# Mutating a minibinder against an Anaerococcus heavy-metal-associated domain

The target is a heavy-metal-associated domain-containing protein from Anaerococcus.

Target sequence: MKKKFEFAGLKCANCANKIEGEIAKLDGVNSVRVSFLTEKVKFDLNESVNLDDLIEKSNEIAEKIEPGSKIVVK

Starting binder sequence: SEEDAEDEIDKIAEKIEPVIVEAEKMEKLTAEEFKKVVKKLKAYEKKIVAIAAAFAKKSGKPSKKIIELVEKIKKKIPAVIKQLAKKVPSN

The predicted pose of the binder on its target:
Amino acid sequence: MKKKFEFAGLKCANCANKIEGEIAKLDGVNSVRVSFLTEKVKFDLNESVNLDDLIEKSNEIAEKIEPGSKIVVK
Amino acid sequence: SEEDAEDEIDKIAEKIEPVIVEAEKMEKLTAEEFKKVVKKLKAYEKKIVAIAAAFAKKSGKPSKKIIELVEKIKKKIPAVIKQLAKKVPSN
Repeated sequence: MKKKFEFAGLKCANCANKIEGEIAKLDGVNSVRVSFLTEKVKFDLNESVNLDDLIEKSNEIAEKIEPGSKIVVK
Repeated sequence: SEEDAEDEIDKIAEKIEPVIVEAEKMEKLTAEEFKKVVKKLKAYEKKIVAIAAAFAKKSGKPSKKIIELVEKIKKKIPAVIKQLAKKVPSN
């Protein structure tokens, strides 16, 4: 299951890279790309994943590594 | 197509980002290292602008999606250059 979202507030390419590495460790994430320049996150997810829970955990990671950054869900 | 142009721009951004990460990790840059990074960033920026322009010419009108993507990148590149310039000794 492939999902794309805006990733707002990224100001540091190394921080985006660190966030990507931590999100990749979450359950149900087959792969992830966090792009600093395009301000996007691209997920390849297990079909059974709870998307709301994944985004919440991903945003906790983002806030810890780069405060003010978050995945935008609309 | 619009999606093909967007994917091509995304792929170029993915090539730029390791260049930025490498430079960010360095505490100091020489003036020559800084100039080389800026040259690389500007070269990739030109490629991105060219892809957007080629799409607009081919399609007969610009895409809002492509324009917004290019504008994001064009805002971030000068900001990166400004931050990296701080790593260059003043003398």

All structures here, and all verdicts on whether binding rises, falls or holds, are computed rather than measured.

## Trial 1

What do the mutations A13F in helix 1 and K76I in helix 3 do to the starting binder?

Prediction: The variant scores far below the start and is dropped. Originally, binder Ala13 rests against target Leu37, while Lys76 hydrogen-bonds to the target backbone at Leu10 and Phe36 and forms a salt bridge with Glu39. The variant cannot be placed reliably on the target. Crowding by phenylalanine or loss of the lysine's polar bonds could be responsible.

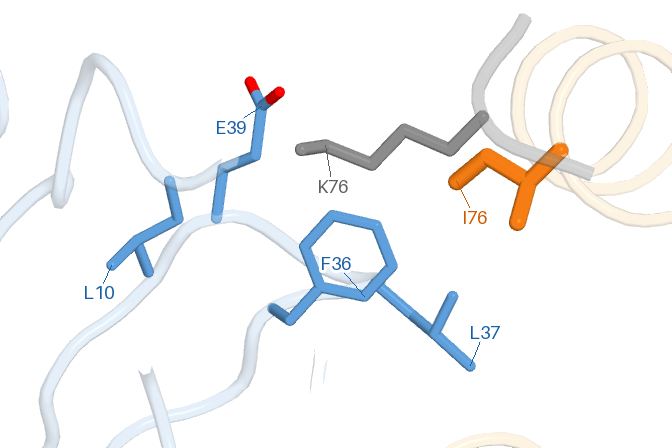
K76I with target Leu10, Phe36, Leu37 and Glu39; in close-ups the old side chain is gray, the new one orange and the target's residues blue. Dashes in these pictures mark polar contacts in a single prediction; the text goes by what most predictions agree on, which may be fewer bonds.

## Trial 2

How does the binder respond to P78A in helix 3?

Prediction: It comes out ahead, and P78A is carried forward. Neither proline nor alanine here keeps contact with the target. Elsewhere, binder Ile73 gains contact with target Thr38, and Lys76 loses its hydrogen bond to target Phe36. Proline disrupts helices, so alanine may help by regularizing helix 3.

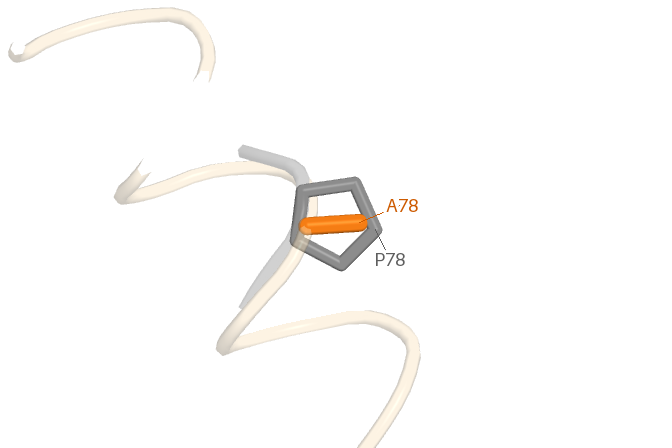
P78A, with no target residue near enough to draw.

## Trial 3

What follows from E6V in helix 1 with I77N in helix 3?

Prediction: Predicted binding is unchanged, so neither is kept. Valine gives up Glu6's salt bridge to target Lys40, suggesting that this pairing is dispensable. Binder position 77 only grazes target Leu37 with either side chain.

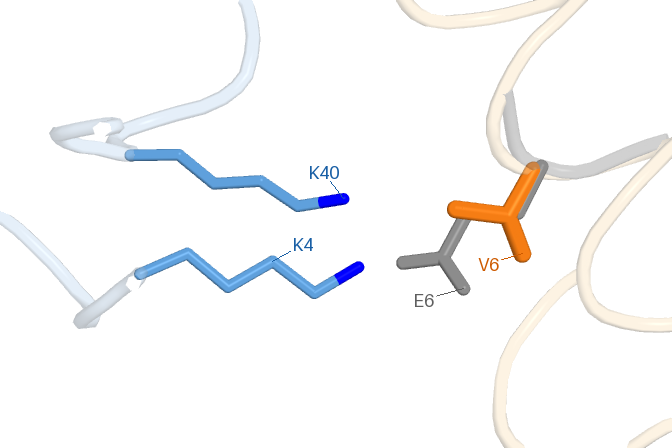
E6V with target Lys4 and Lys40.

## Trial 4

What if E6Q and D10N turn acids on helix 1 into amides?

Prediction: The modelled interaction gets weaker, and the pair is dropped. Gln6 loses the salt bridge to target Lys40, and Asn10 loses Asp10's bridges to target Lys40 and Lys42. Since the charge at binder position 6 looked expendable in trial 3, Asp10 is the likelier loss.

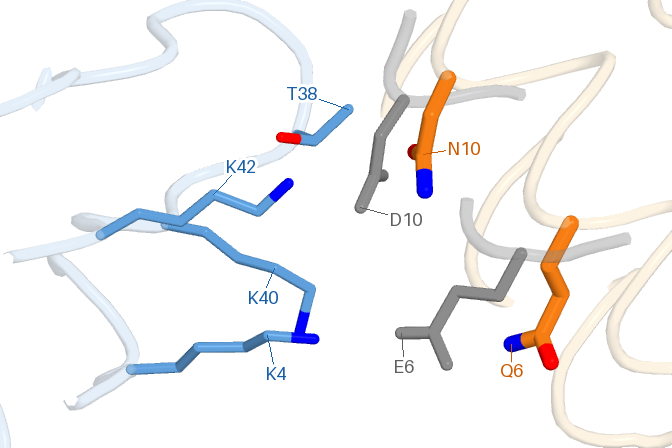
D10N and E6Q with target Lys4, Thr38, Lys40 and Lys42.

## Trial 5

How do the aromatic mutations I16Y in helix 1 and I73F in helix 3 fare?

Prediction: They score below the best design so far. Both isoleucines touch target Leu37. Tyr16 loses that contact, while Phe73 keeps it but lets go of target Thr38, as does binder Leu69. The rings may be too bulky for the space around this target loop.

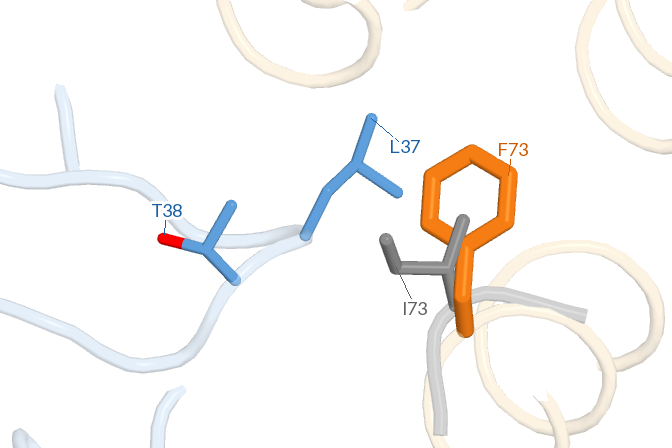
I73F with target Leu37 and Thr38.

## Trial 6

What comes of pairing E24Y in helix 1 with K72H in helix 3?

Prediction: This is a much poorer predicted binder. Glu24 hydrogen-bonds to the backbone of target Ala13 and Asn14, whereas Tyr24 holds no lasting contact. His72 still meets target Glu39 but lacks the lysine's salt bridge. The two effects cannot be separated here.

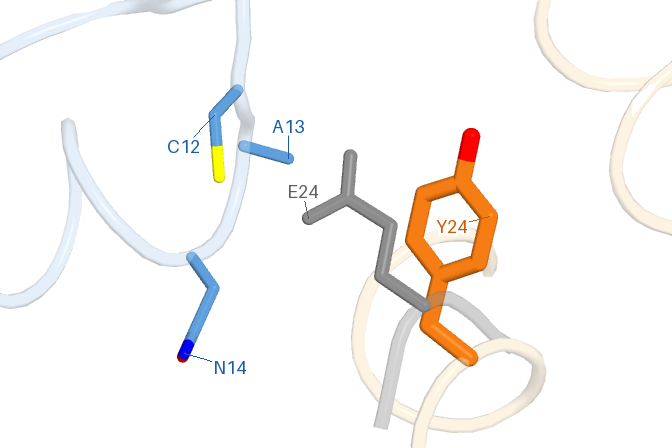
E24Y with target Cys12, Ala13 and Asn14.

## Trial 7

Do D10E and E14A, both in helix 1, alter the outcome?

Prediction: The variant scores level with the best design so far, which stays. Glu10 preserves the salt bridges to target Lys40 and Lys42. Ala14 gives up Glu14's bridges to target Arg33 and Lys42, so an acid at binder position 14 appears optional.

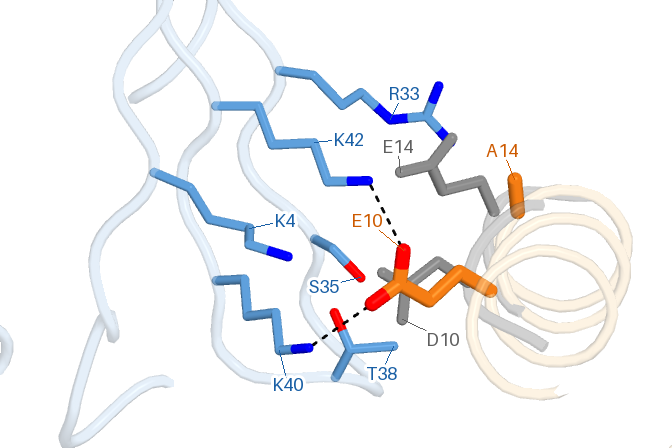
D10E and E14A with target Lys4, Arg33, Ser35, Thr38, Lys40 and Lys42.

## Trial 8

What is the effect of K25Y in helix 1 with I73Q in helix 3?

Prediction: Predicted binding is reduced, and neither is kept. Tyr25 adds a hydrogen bond to target Asn14, which the lysine merely touched. Gln73 keeps target Leu37 but loses Thr38, and binder Ile16 and Leu69 also lose contact with that loop. Polar glutamine may suit this nonpolar patch less well than isoleucine.

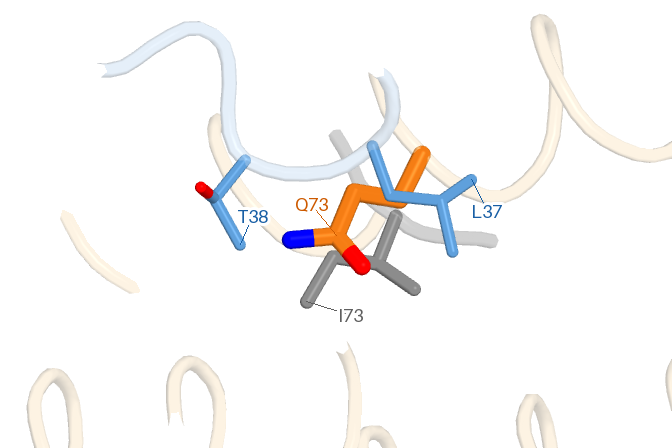
I73Q with target Leu37 and Thr38.

## Trial 9

Where does combining D10E and E24L in helix 1 leave the design?

Prediction: The modelled interaction is about as strong, and the pair is set aside. Glu10 extends its salt bridges to target Lys4, while Leu24 loses the hydrogen bonds to target Ala13 and Asn14. Either those bonds matter little or the gain offsets them.

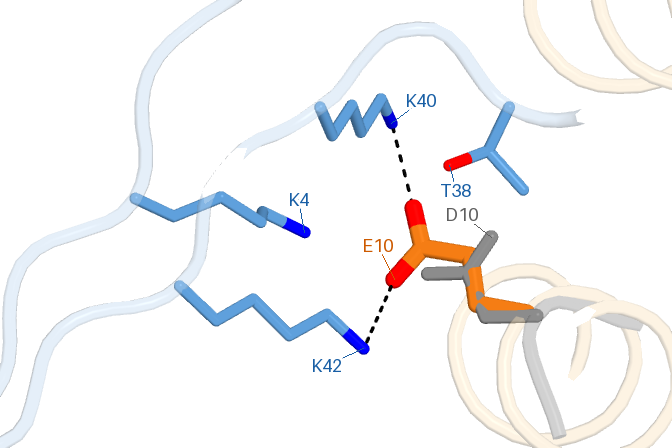
D10E with target Lys4, Thr38, Lys40 and Lys42.

## Trial 10

How does the binder take I20L in helix 1 and K72E in helix 3?

Prediction: It comes out behind in the prediction. Leu20 retains contact with target Ala13 and Leu37 and adds Phe36. Glu72, however, replaces a salt bridge to target Glu39 with a nearby negative charge, making repulsion a plausible cause.

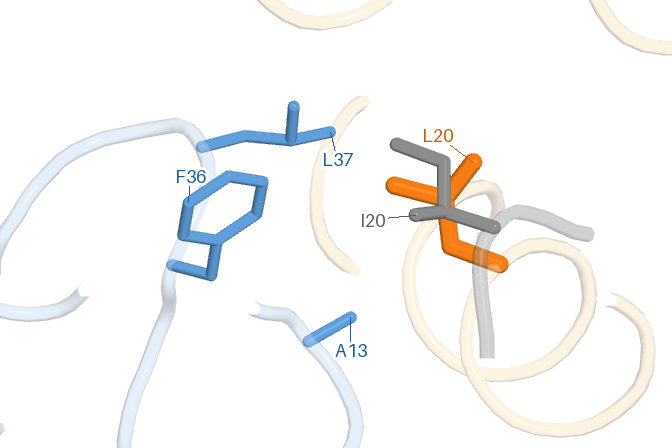
I20L with target Ala13, Phe36 and Leu37.

## Trial 11

What does E6M in helix 1 do alone?

Prediction: Predicted binding holds steady, and Glu6 stays. Methionine only brushes target Lys40, so this single mutation supports the inference that Glu6's salt bridge contributes little.

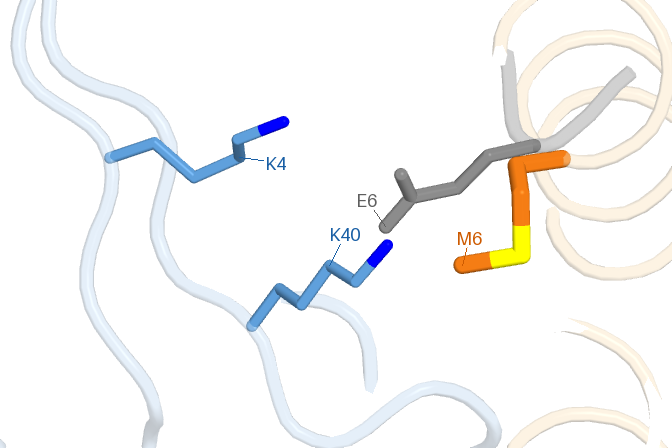
E6M with target Lys4 and Lys40.

## Trial 12

What happens with E17L and I20V, a turn apart in helix 1?

Prediction: The variant scores far below the best design so far. Glu17 hydrogen-bonds to target Ser35 and the backbone of Phe36 and Leu37; leucine cannot, and touches only Phe36. The shorter Val20 keeps target Ala13 but loses Leu37. Both mutations thus loosen the modelled hold on the same loop.

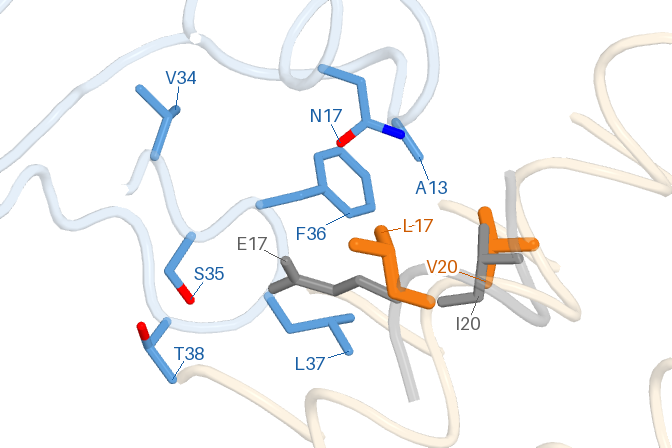
E17L and I20V with target Ala13, Asn17, Val34, Ser35, Phe36, Leu37 and Thr38.

## Trial 13

How do E14D and E24F in helix 1 compare with the best design so far?

Prediction: They make a poorer predicted binder and are dropped. Asp14 still pairs with target Arg33 but no longer with Lys42. Phe24 loses the hydrogen bonds to target Ala13 and Asn14. Given that alanine at 14 and leucine at 24 were tolerated, the aromatic ring is a reasonable suspect.

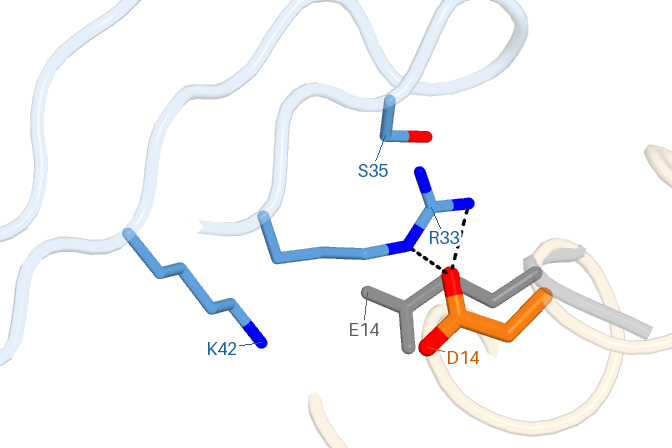
E14D with target Arg33, Ser35 and Lys42.

## Trial 14

What results from E14R in helix 1 together with K72L in helix 3?

Prediction: Predicted binding is improved, and both are carried forward. Leu72 trades the salt bridge to target Glu39 for packing against Thr38 and Glu39. Arg14 loses the glutamate's bridges and lies against target Arg33 despite their like charges. Binder Asp10 and Glu17 now pair with Arg33, while Glu6 and Asp10 release target Lys40. The new packing or the rearranged charges could explain the gain.

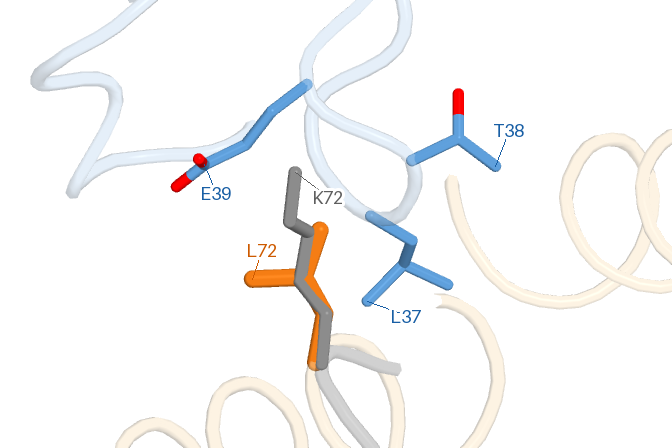
K72L with target Leu37, Thr38 and Glu39.

## Trial 15

What about K25Q in helix 1 and K36R in helix 2?

Prediction: The variant ties with the best design so far and is not kept. Gln25 hydrogen-bonds to target Asn14, which the lysine only grazed, but an exposed bond may gain little over bonding to water. Binder position 36 stays off the interface.

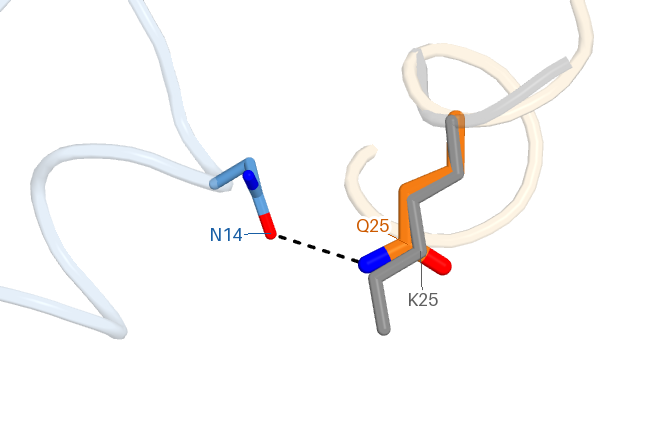
K25Q with target Asn14.

## Trial 16

How does the design fare with R14K in helix 1 and I73R in helix 3?

Prediction: The modelled interaction gets much weaker, so both are dropped. Lys14 leaves target Arg33 and sits near the like-charged Lys42. Arg73 hydrogen-bonds to the backbone of target Leu37 and Thr38, but binder Ile16 loses target Leu37, Ile20 loses Phe36, and Asp10 loses Arg33. A long, charged residue replacing Ile73 may disturb the fit, though Lys14 could also contribute.

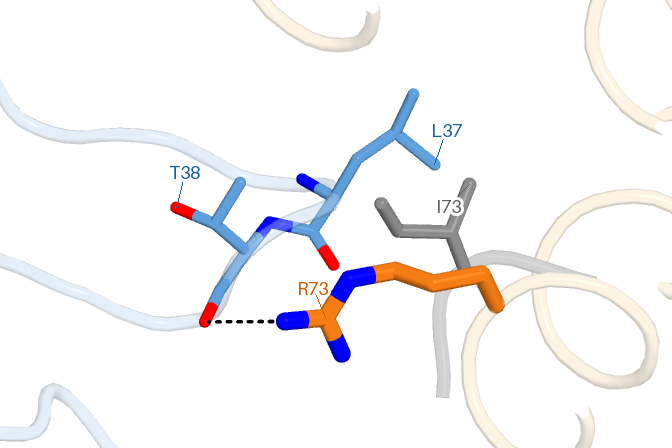
I73R with target Leu37 and Thr38.

## Trial 17

What do D10E in helix 1 and I77E in helix 3 bring?

Prediction: The variant scores below the best design so far, which stands. Glu10 pairs with target Lys40 and Lys42 instead of Arg33 and Lys42, and binder Glu17 also loses Arg33. Glu77, like the isoleucine, scarcely reaches target Leu37. D10E was tolerated earlier, so the cost may lie in the new charge at 77, or in upsetting the Arg33 pairings formed in trial 14.

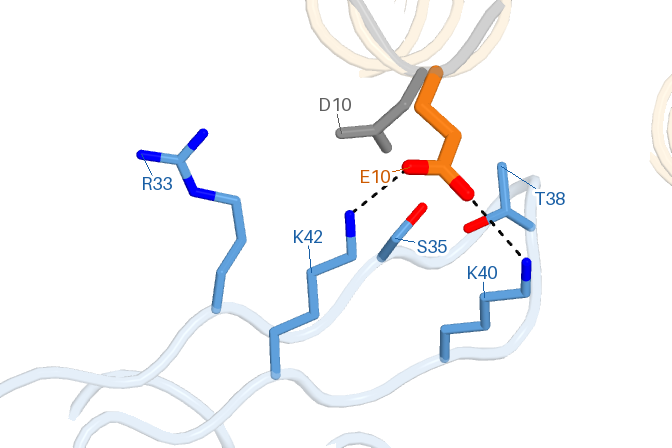
D10E with target Arg33, Ser35, Thr38, Lys40 and Lys42.

## Trial 18

What does E17L in helix 1 do without I20V?

Prediction: It comes out far behind and is discarded. Leucine again touches only target Phe36, losing the salt bridge to Arg33 and the hydrogen bonds to Ser35 and the loop backbone. Binder Asp10 loses its salt bridges too. With the mutation isolated, Glu17 appears to anchor the interface.

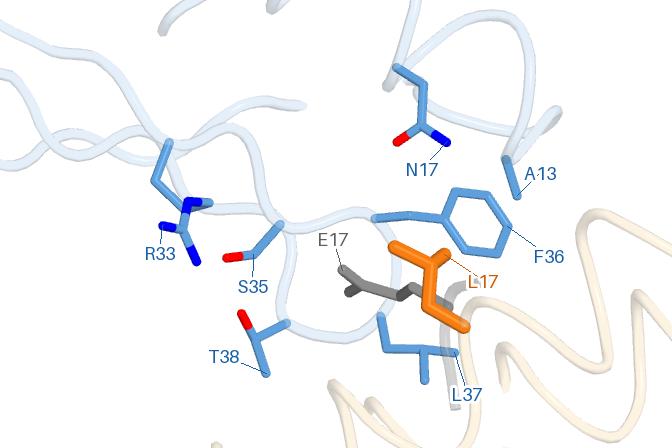
E17L with target Ala13, Asn17, Arg33, Ser35, Phe36, Leu37 and Thr38.

## Trial 19

What is the effect of I16A in helix 1 with K75R in helix 3?

Prediction: The variant is a better predicted binder, and both mutations are kept. Ala16 gives up most of the isoleucine's contact with target Leu37, and binder position 75 makes no stable target contact before or after. The contacts do not explain this gain.

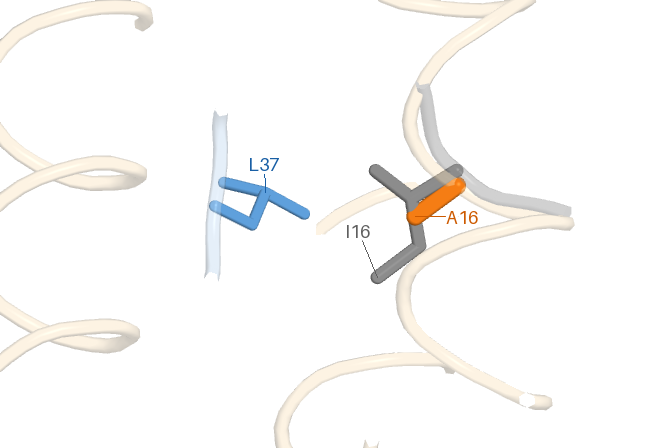
I16A with target Leu37.

## The final design

The best design overall carries E14R, I16A, K72L, K75R and P78A, and its predicted binding is far better than the start's.

Final binder sequence: SEEDAEDEIDKIARKAEPVIVEAEKMEKLTAEEFKKVVKKLKAYEKKIVAIAAAFAKKSGKPSKKIIELVELIKRKIAAVIKQLAKKVPSN

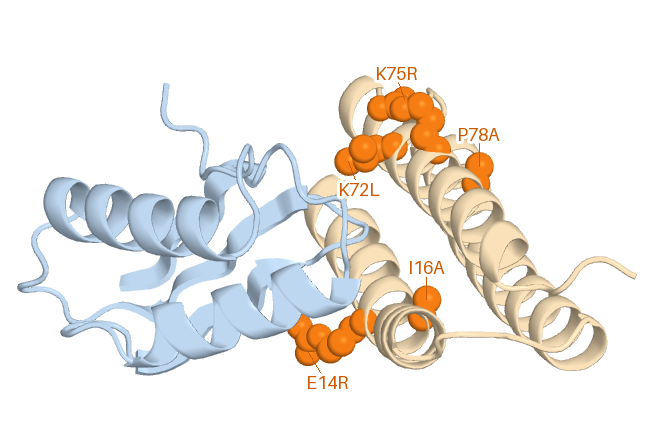
The final complex, with the target pale blue, the binder pale orange and side chains that differ from the start as orange spheres.

## What this target wants

The predictions favor a binder whose helices 1 and 3 surround the target's Phe36–Thr38 loop. The clearest requirement is glutamate at binder position 17, bonding to target Arg33, Ser35 and the loop backbone. An acid at binder position 10, facing target Arg33 and Lys42, is also favored, while the charge at 6 is optional.

Around the loop, the preferred binder residues are small or aliphatic: Ala13, Ile20, Leu72 and Ile73. Binder Lys76 adds bonds to target Glu39 and the Leu10 backbone, and Glu24 bonds to the backbone of target Ala13 and Asn14, although leucine is tolerated at 24 alongside D10E. Away from the target, binder helix 3 does better with alanine than proline at 78.

The predictions argue against leucine at binder position 17. On the weaker evidence of paired mutations, they also disfavor aromatics at 13, 16, 24 and 73, polar or charged residues at 73, an acid at 72, and replacing Lys76 with isoleucine.